A proline gives this site its character: it sits in a target loop between a lysine and an aspartate, offering a rigid, greasy surface with opposite charges on either side. The target is a head-tail adaptor protein from Clostridia, a family that helps join the head and tail of tailed phages. The binder is a nanobody.

Target sequence: MNPGKLRHKIEVWKNVASENELLEESIEEALVKKISSQIIPMTGMIKNEQGDTKISGTTHKIRTRYSAGKFIKPDMWFKYKNSKYEIKYILNPFESNRTLEFFCEVIFNYE
Starting nanobody sequence: QVQLVESGGGLVQPGRSLRLSCAASGYESGIFYSAWYRQAPGKQRELVASISYKDRIRYADSVKGRFTISRDNGKNTVYLQMNSLKPEDTAVYYCNVGGSPYWGQGTQVTVSS

Backbone model:
């Protein structure tokens, strides 16, 4: 990975179950930490919608060092500025444990 | 690297049941969003069922009450239980993970006398 390309400090968030985790109704969002990343728009991809229902492809790829990102679980998400990035799938290129690529759909969160 | 293998299809009479399986490999940390699609001859591929990482489930209207999507987190496997099958359910069924561009060969389901 080229370290000079990790220019974005992104926030990693998760849901934290309180003492009420068994009730499922007491879930709070918590910042886990900020990490260095590369946020790559997936511009130029042709999106095909089938009928009135679609599964969106990724809008962004977020790349990190493996060591920085390996703690990130499927139920976590990223925030950067005013946007939330929902993780759709994760790849470990060549299973090399050097980088992780998080394929995300952006969701604009207005304050 | 990424591989999706659908199985469980076959030829059955109307009213019978089938259970489809999709084994996914090559994704890091499991399968988050999973879905089943189907494509009948001469038609567009259509969404049948989806399940999110929060286990929110959606079904096409044509299969509600008859089909059930589920996921085994420990096996990276997505299932589709198909009950009360009808001739119009005849199609090749495909699974997908997260809207990724990877697809398997699909599994043929044929509902006929």
């Amino acid at each position: 990975m080229n370290p000079g390309k990790l220019r974005h400090k992104i926030e990693v968030w998760k849901n934290v179950a309180s003492e009420n985790e068994l009730l499922e109704e007491s879930i709070e969002e918590a910042l886990v930490k900020k990490i260095s990343s590369q946020i790559i728009p997936m511009t130029g991809m042709i999106k095909n919608e089938q009928g009135d229902t679609k599964i969106s492809g990724t809008t962004h790829k977020i790349r990190t060092r493996y060591s920085a990102g390996k703690f990130i679980k499927p139920d976590m998400w990223f925030k950067y500025k005013n946007s939330k990035y929902e993780i759709k799938y994760i790849l470990n290129p060549f299973e090399s444990n050097r980088t992780l690529e998080f394929f995300c759909e952006v969701i604009f969160n207005y304050e | 690297q990424v591989q999706l293998v659908e199985s469980g299809g076959g030829l059955v009479q109307p009213g019978r049941s089938l259970r489809l399986s999709c084994a996914a490999s090559g994704y890091e940390s499991g399968i988050f969003y999973s879905a089943w699609y189907r494509q009948a001859p001469g038609k567009q591929r259509e969404l049948v069922a989806s399940i999110s990482y929060k286990d929110r489930i959606r079904y096409a209207d044509s299969v509600k009450g008859r089909f059930t999507i589920s996921r085994d987190n420990g096996k990276n496997t997505v299932y589709l239980q198909m009950n009360s099958l009808k001739p119009e359910d005849t199609a090749v069924y495909y699974c997908n993970v997260g809207g990724s561009p990877y697809w398997g060969q699909g599994t043929q389901v044929t509902v006929s006398s």

Numbering is sequential along each chain shown, not an antibody scheme. Whether a candidate counts as better or worse here is judged from the interfaces of predicted structures; no structure or affinity has been measured.

The proline is P74, flanked by K73 and D75. Beside this loop runs the target strand K88, Y89, I90, L91, with L100 on another strand and N92, F94 and E95 in a further loop. In the starting design, the first reference, the binder's CDR1 does most of the work. Y27 lies against target Y89 and L91, the backbone of E28 hydrogen-bonds with the backbone of I90, S29 and F32 touch P74, and Y33 covers K88. From CDR2, Y53 meets D75; from CDR3, S100 meets Y89.

### Candidate 1: S29L and K54R

With S29L in CDR1 and K54R in CDR2, predicted affinity falls sharply, and the reference is kept. S29 is a small side chain resting against target P74, while K54 only grazes N15. In the candidate, the model finds no dependable placement on the target, so neither new side chain has a contact to assess. Leucine's extra bulk may not fit where serine sat, but the pair does not show which replacement matters.

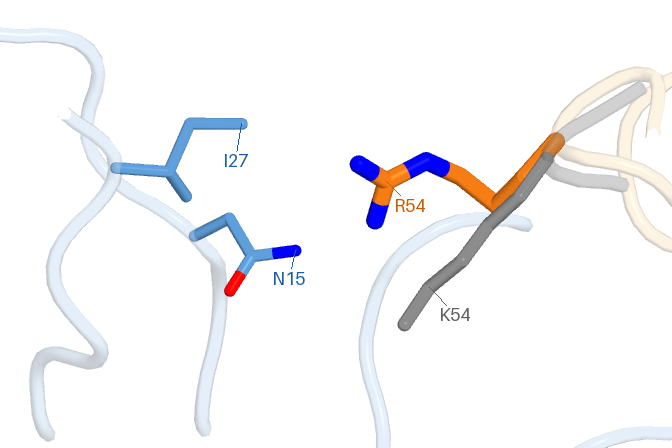
K54R laid onto the pose of the earlier design, with target residues N15 and I27; the old side chain is gray, the new one orange and the target blue. These views use one predicted model apiece and draw its polar contacts as dashes; a bond that most other predictions lack is treated as absent in the text.

### Candidate 2: E28A and S29L

These neighboring CDR1 replacements, E28A and S29L, are together predicted to be strongly harmful; the starting design remains the reference. E28 pairs with target I90 through its backbone and also lies against I90, L91 and L100, while S29 touches P74. The candidate's predicted binding mode is not reliable. Alanine keeps a backbone able to hydrogen-bond, so the lost side-chain surface or the bulkier leucine could be to blame; the contacts cannot separate them.

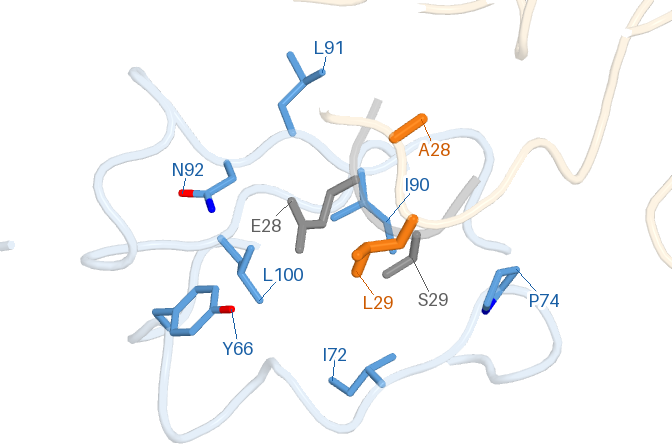
E28A and S29L laid onto the pose of the earlier design, near target residues P74, I90, L91 and L100.

### Candidate 3: F32I and Y33G

Replacing two CDR1 aromatics, F32I and Y33G, is computed to be highly unfavorable, and neither replacement is carried forward. In the reference, F32 lies on target P74 and Y33 on K88. Isoleucine is still greasy but has no ring, and glycine has no side chain at all. The likely cost is lost aromatic surface over the proline and lysine, though the model gives no trustworthy pose in which to check this.

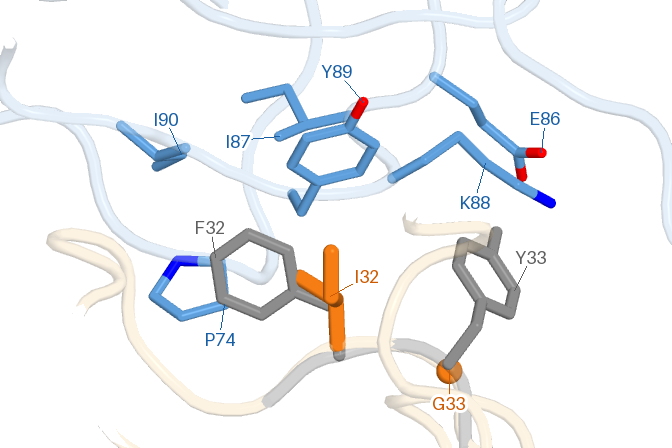
F32I and Y33G laid onto the pose of the earlier design, near target residues P74, K88 and Y89.

### Candidate 4: Y27W and Y102L

Y27W in CDR1 with Y102L in CDR3 brings a large predicted loss, leaving the reference unchanged. Y27 sits against target Y89 and L91; Y102 makes only slight contact with the same two residues. Tryptophan stays aromatic but is larger, and leucine gives up the ring. Either the added size or the missing ring could disturb the fit, and with no settled placement for the candidate, the cause stays open.

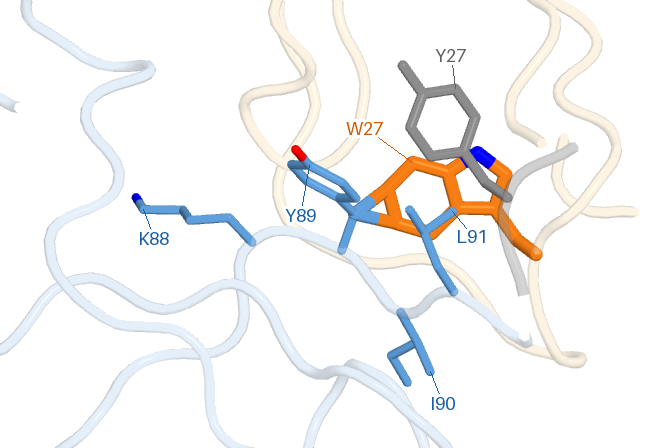
Y27W beside target residues Y89, I90 and L91.

### Candidate 5: E28A, I31L and G98I

This candidate combines E28A and I31L in CDR1 with G98I in CDR3, and the result is a plain predicted gain: it becomes the new reference. A28 keeps the backbone hydrogen bond with target I90, and L31 now reaches P74, which I31 did not steadily touch. I98 makes only slight contact with K88.

The whole pose also shifts. V2 gains contact with L91, and the backbone of G26 hydrogen-bonds with the backbone of N92 and also bonds to E95. In exchange, Y27 leaves Y89, and S29 and F32 leave P74. The extra backbone bonds plausibly help, but the gain belongs to the trio, not to any one replacement.

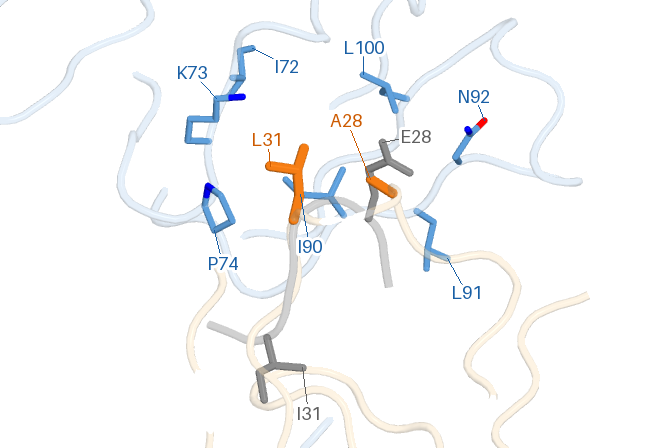
E28A and I31L near target residues P74, I90, L91 and L100.

### Candidate 6: S29L, K54R and P101Q

On the new reference, S29L, K54R and P101Q together are predicted to be severely harmful, so none is kept. S29 no longer has a steady target contact, but K54 now forms a salt bridge with target D75, and P101 in CDR3 lies against Y89. Arginine would keep the positive charge. Glutamine, however, swaps a compact, nonpolar ring for a flexible polar chain, which may suit the tyrosine less well. The candidate has no firm predicted pose to confirm it.

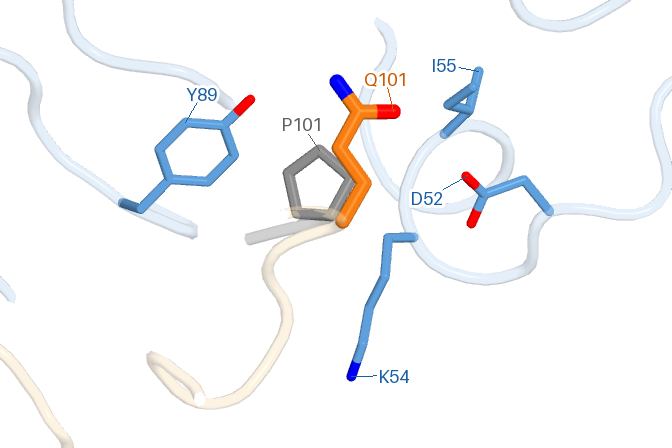
P101Q laid onto the pose of the earlier design, near target residues K54, I55 and Y89.

### Candidate 7: A28S, K54R and P101E

For A28S, K54R and P101E, predicted affinity again drops steeply, and the reference stands. A28 touches target I90 and shares a backbone hydrogen bond with it, K54 is bridged to D75, and P101 rests on Y89. Serine is a small change and arginine keeps its charge, so the charged glutamate in place of a nonpolar proline is the most drastic swap. That makes it a suspect, not a proven cause.

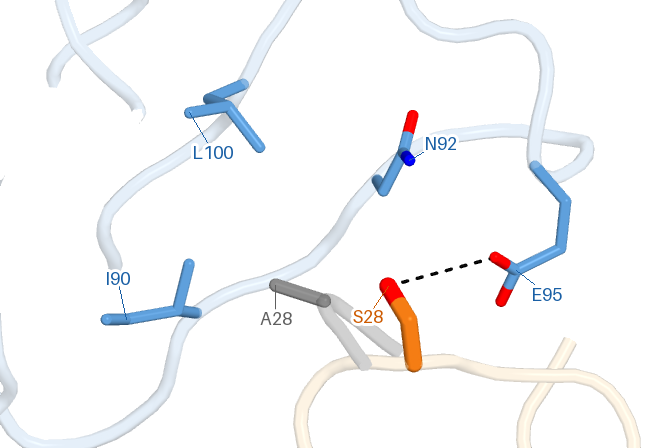
A28S near target residues I90, N92, E95 and L100.

### Candidate 8: S29L and P101Q

S29L and P101Q, now without any change at K54, are computed to be markedly unfavorable; the reference holds. This pair is candidate 6 minus K54R, so that loss did not depend on the arginine. S29 has no steady partner on the target, whereas P101 touches Y89. Losing proline's nonpolar surface is one possible reason, but leucine at position 29 is equally present in both candidates.

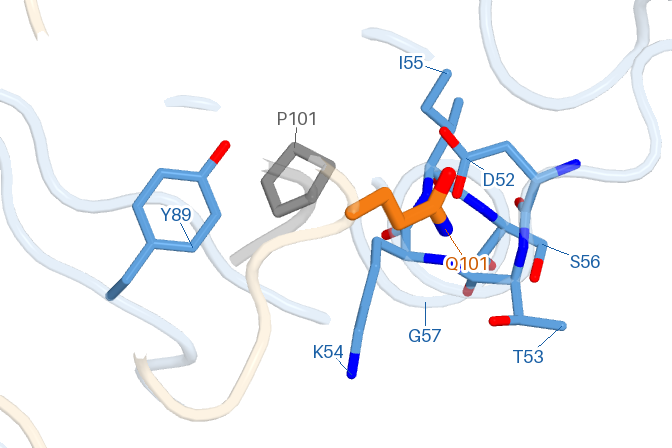
P101Q laid onto the pose of the earlier design, near target residues K54, I55 and Y89.

### Candidate 9: Y53W, S100G and P101I

Y53W in CDR2, with S100G and P101I in CDR3, gives a heavy predicted loss and is not carried forward. Y53 lies across target K73, P74 and D75 and hydrogen-bonds to D75; S100 and P101 both meet Y89. Tryptophan cannot replace tyrosine's hydroxyl, but it offers a broad aromatic face. The two CDR3 replacements alter the surface facing Y89 at once, and any of the three may be responsible.

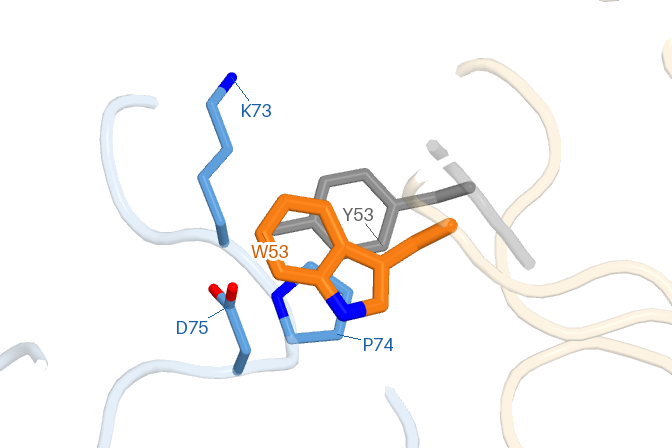
Y53W laid onto the pose of the earlier design, near target residues K73, P74 and D75.

### Candidate 10: A28M, S100I and P101D

A28M, S100I and P101D are together predicted to be very harmful, and the reference does not move. A28 is a small residue held against target I90, while S100 and P101 cover Y89. Each replacement makes a sizeable change: methionine and isoleucine add bulk, and aspartate adds charge. Crowding at a close-fitting interface is a reasonable inference, but the model offers no secure pose to test it.

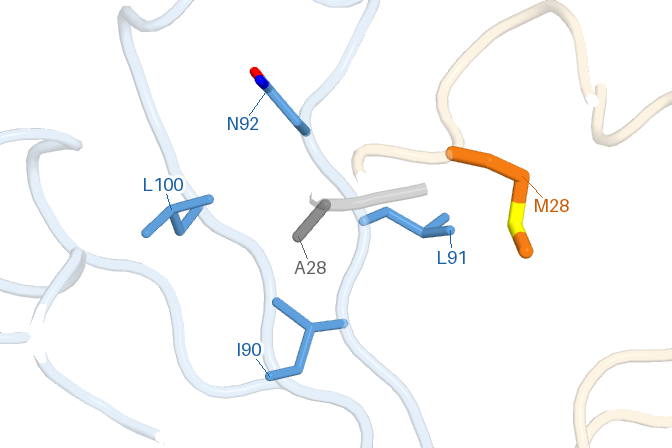
A28M laid onto the pose of the earlier design, near target residues I90, L91, N92 and L100.

### Candidate 11: G26R, S100I and Y102M

With G26R, S100I and Y102M, predicted affinity collapses, and all three are dropped. The backbone of G26 bonds with the backbone of target N92 and to E95, while S100 and Y102 touch Y89. Arginine's charge could in principle suit E95, yet its long side chain may not fit where glycine has none. The CDR3 replacements confuse the reading, since they alter two contacts with Y89.

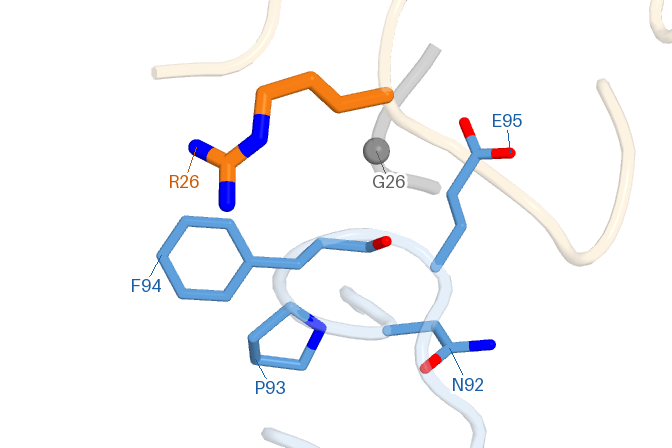
G26R laid onto the pose of the earlier design, near target residues N92, P93, F94 and E95.

### Candidate 12: Y27H, Y53L and Y102M

Three tyrosines change here, as Y27H, Y53L and Y102M, and the outcome is a large predicted loss that leaves the reference in place. Y27 touches target L91, Y53 spans K73, P74 and D75 with a hydrogen bond to D75, and Y102 meets Y89. Leucine and methionine are greasy but not aromatic, and histidine is more polar than tyrosine. Loss of broad aromatic surface is the simplest shared explanation.

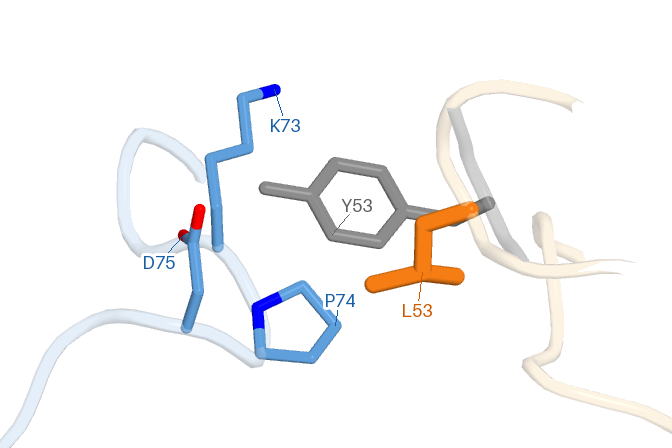
Y53L laid onto the pose of the earlier design, near target residues K73, P74 and D75.

### Candidate 13: F32P and K54R

F32P and K54R are predicted to be harmless as a pair, neither raising nor lowering affinity noticeably, so the reference is retained. P32 gains contact with target P74 and Y89, and Y27 regains Y89. R54 keeps the salt bridge with D75, as its positive charge would suggest. Against this, L31 leaves P74, Y53 loses its hydrogen bond to D75, and Y102 leaves Y89. Gains and losses seem roughly to cancel.

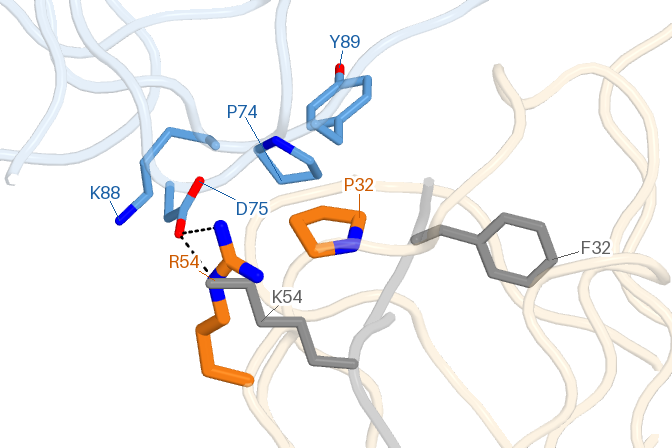
F32P and K54R near target residues P74, D75, K88 and Y89.

### Candidate 14: Y27F and Y53W

Y27F in CDR1 and Y53W in CDR2 yield a large predicted gain, and the pair enters the reference. F27 keeps the contact with target L91, without tyrosine's hydroxyl. W53 still covers K73, P74 and D75, although the hydrogen bond to D75 is gone. Wider aromatic cover over the proline loop may outweigh that bond, but the contacts hardly change and do not fully explain so large a gain. Nor can it be divided between the two replacements.

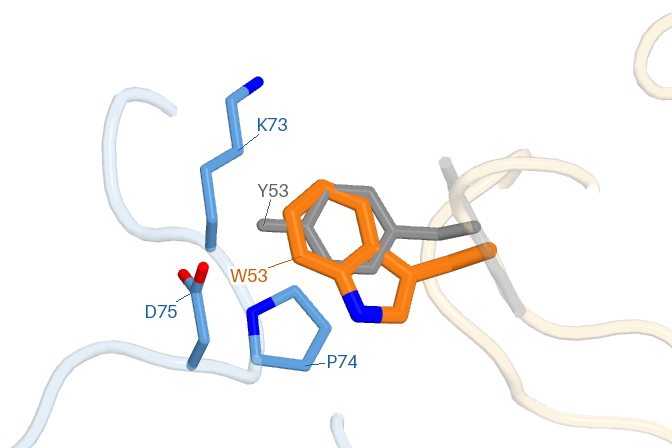
Y53W near target residues K73, P74 and D75.

### Candidate 15: F32P and K54R

The pair F32P and K54R, now set on the improved reference, is computed to be plainly unfavorable and is left out. As before, P32 meets target P74 and Y89, and R54 holds its salt bridge with D75. F27 also gains Y89. The price is L31, which loses both P74 and I90. Giving up that greasy contact may cost more than the new proline returns.

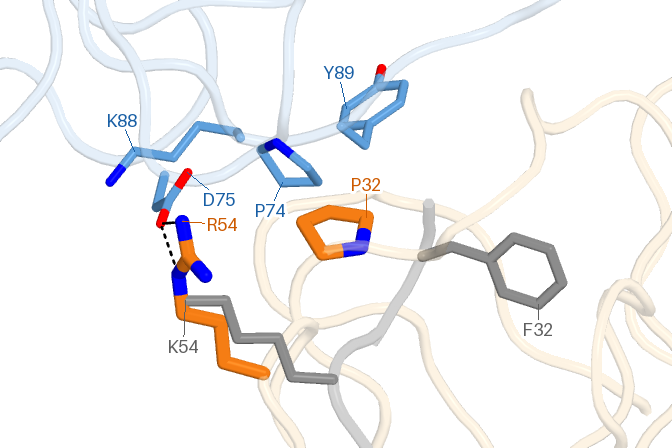
F32P and K54R near target residues P74, D75, K88 and Y89, on the improved reference.

### Candidate 16: S29L, I57P and V97A

S29L, I57P in CDR2 and V97A in CDR3 together lead to a severe predicted loss, and the reference is unchanged. None of the three original residues has a steady target contact, so the interface does not explain the result. An indirect effect on loop shape is possible, since proline restricts the backbone, but the candidate has no reliable pose to support it.

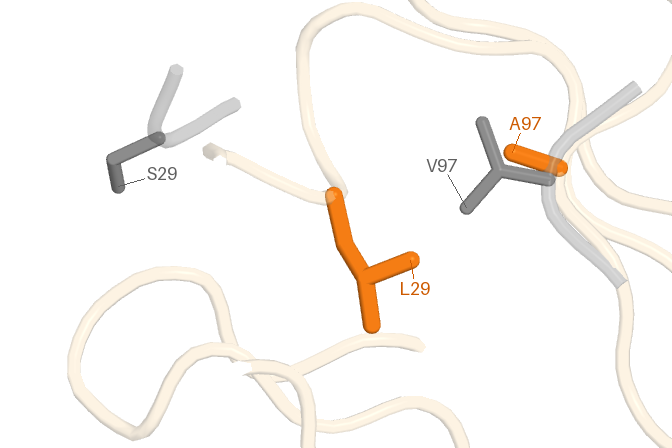
V97A and S29L laid onto the pose of the earlier design, with no target residue close enough to be drawn.

### Final design

The best design is the reference set by candidate 14. It differs from the start by Y27F, E28A, I31L, Y53W and G98I, and its predicted affinity is far higher, with moderate confidence in the modelled interface.

Final nanobody sequence: QVQLVESGGGLVQPGRSLRLSCAASGFASGLFYSAWYRQAPGKQRELVASISWKDRIRYADSVKGRFTISRDNGKNTVYLQMNSLKPEDTAVYYCNVIGSPYWGQGTQVTVSS

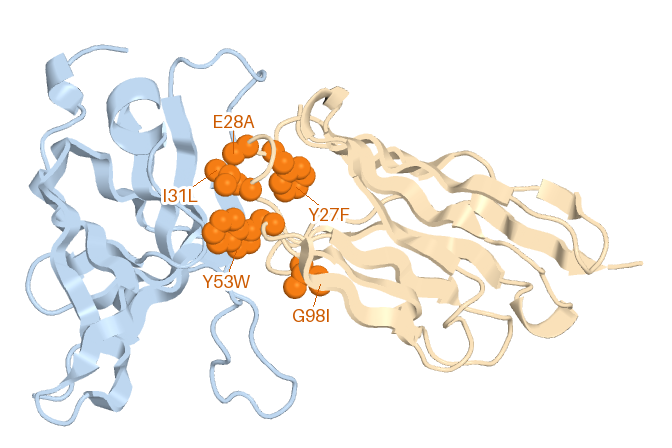
The whole final complex, with the target pale blue, the binder pale orange and the side chains that differ from the start shown as orange spheres.

### What this target wants from a binder

The predictions favor a CDR1 that runs along the target strand using its backbone. G26 bonds with N92 and E95, and position 28 bonds with I90. Small residues suit both places in the final model: arginine at 26, and serine or methionine at 28, appear only in losing combinations. Around them, greasy side chains do the work, with V2 and F27 on L91, and L31 on P74 and I90.

Over the K73, P74, D75 loop, a broad aromatic at position 53 is favored. Tryptophan is part of the best design, though it also appears in a losing trio; leucine was tried once and lost in company. Position 54 wants a positive charge for D75. Arginine keeps the salt bridge but never brings a predicted gain, so lysine is the safer choice.

Against Y89, the predictions favor leaving S100, P101 and Y102 alone. Every candidate that alters one of them loses heavily, whether the newcomer is polar, charged or greasy, though always alongside other replacements. S29L also loses in every combination tried, so a small residue there is prudent, even without a clear contact to explain it. None of these single effects has been isolated, and all remain predictions to be tested.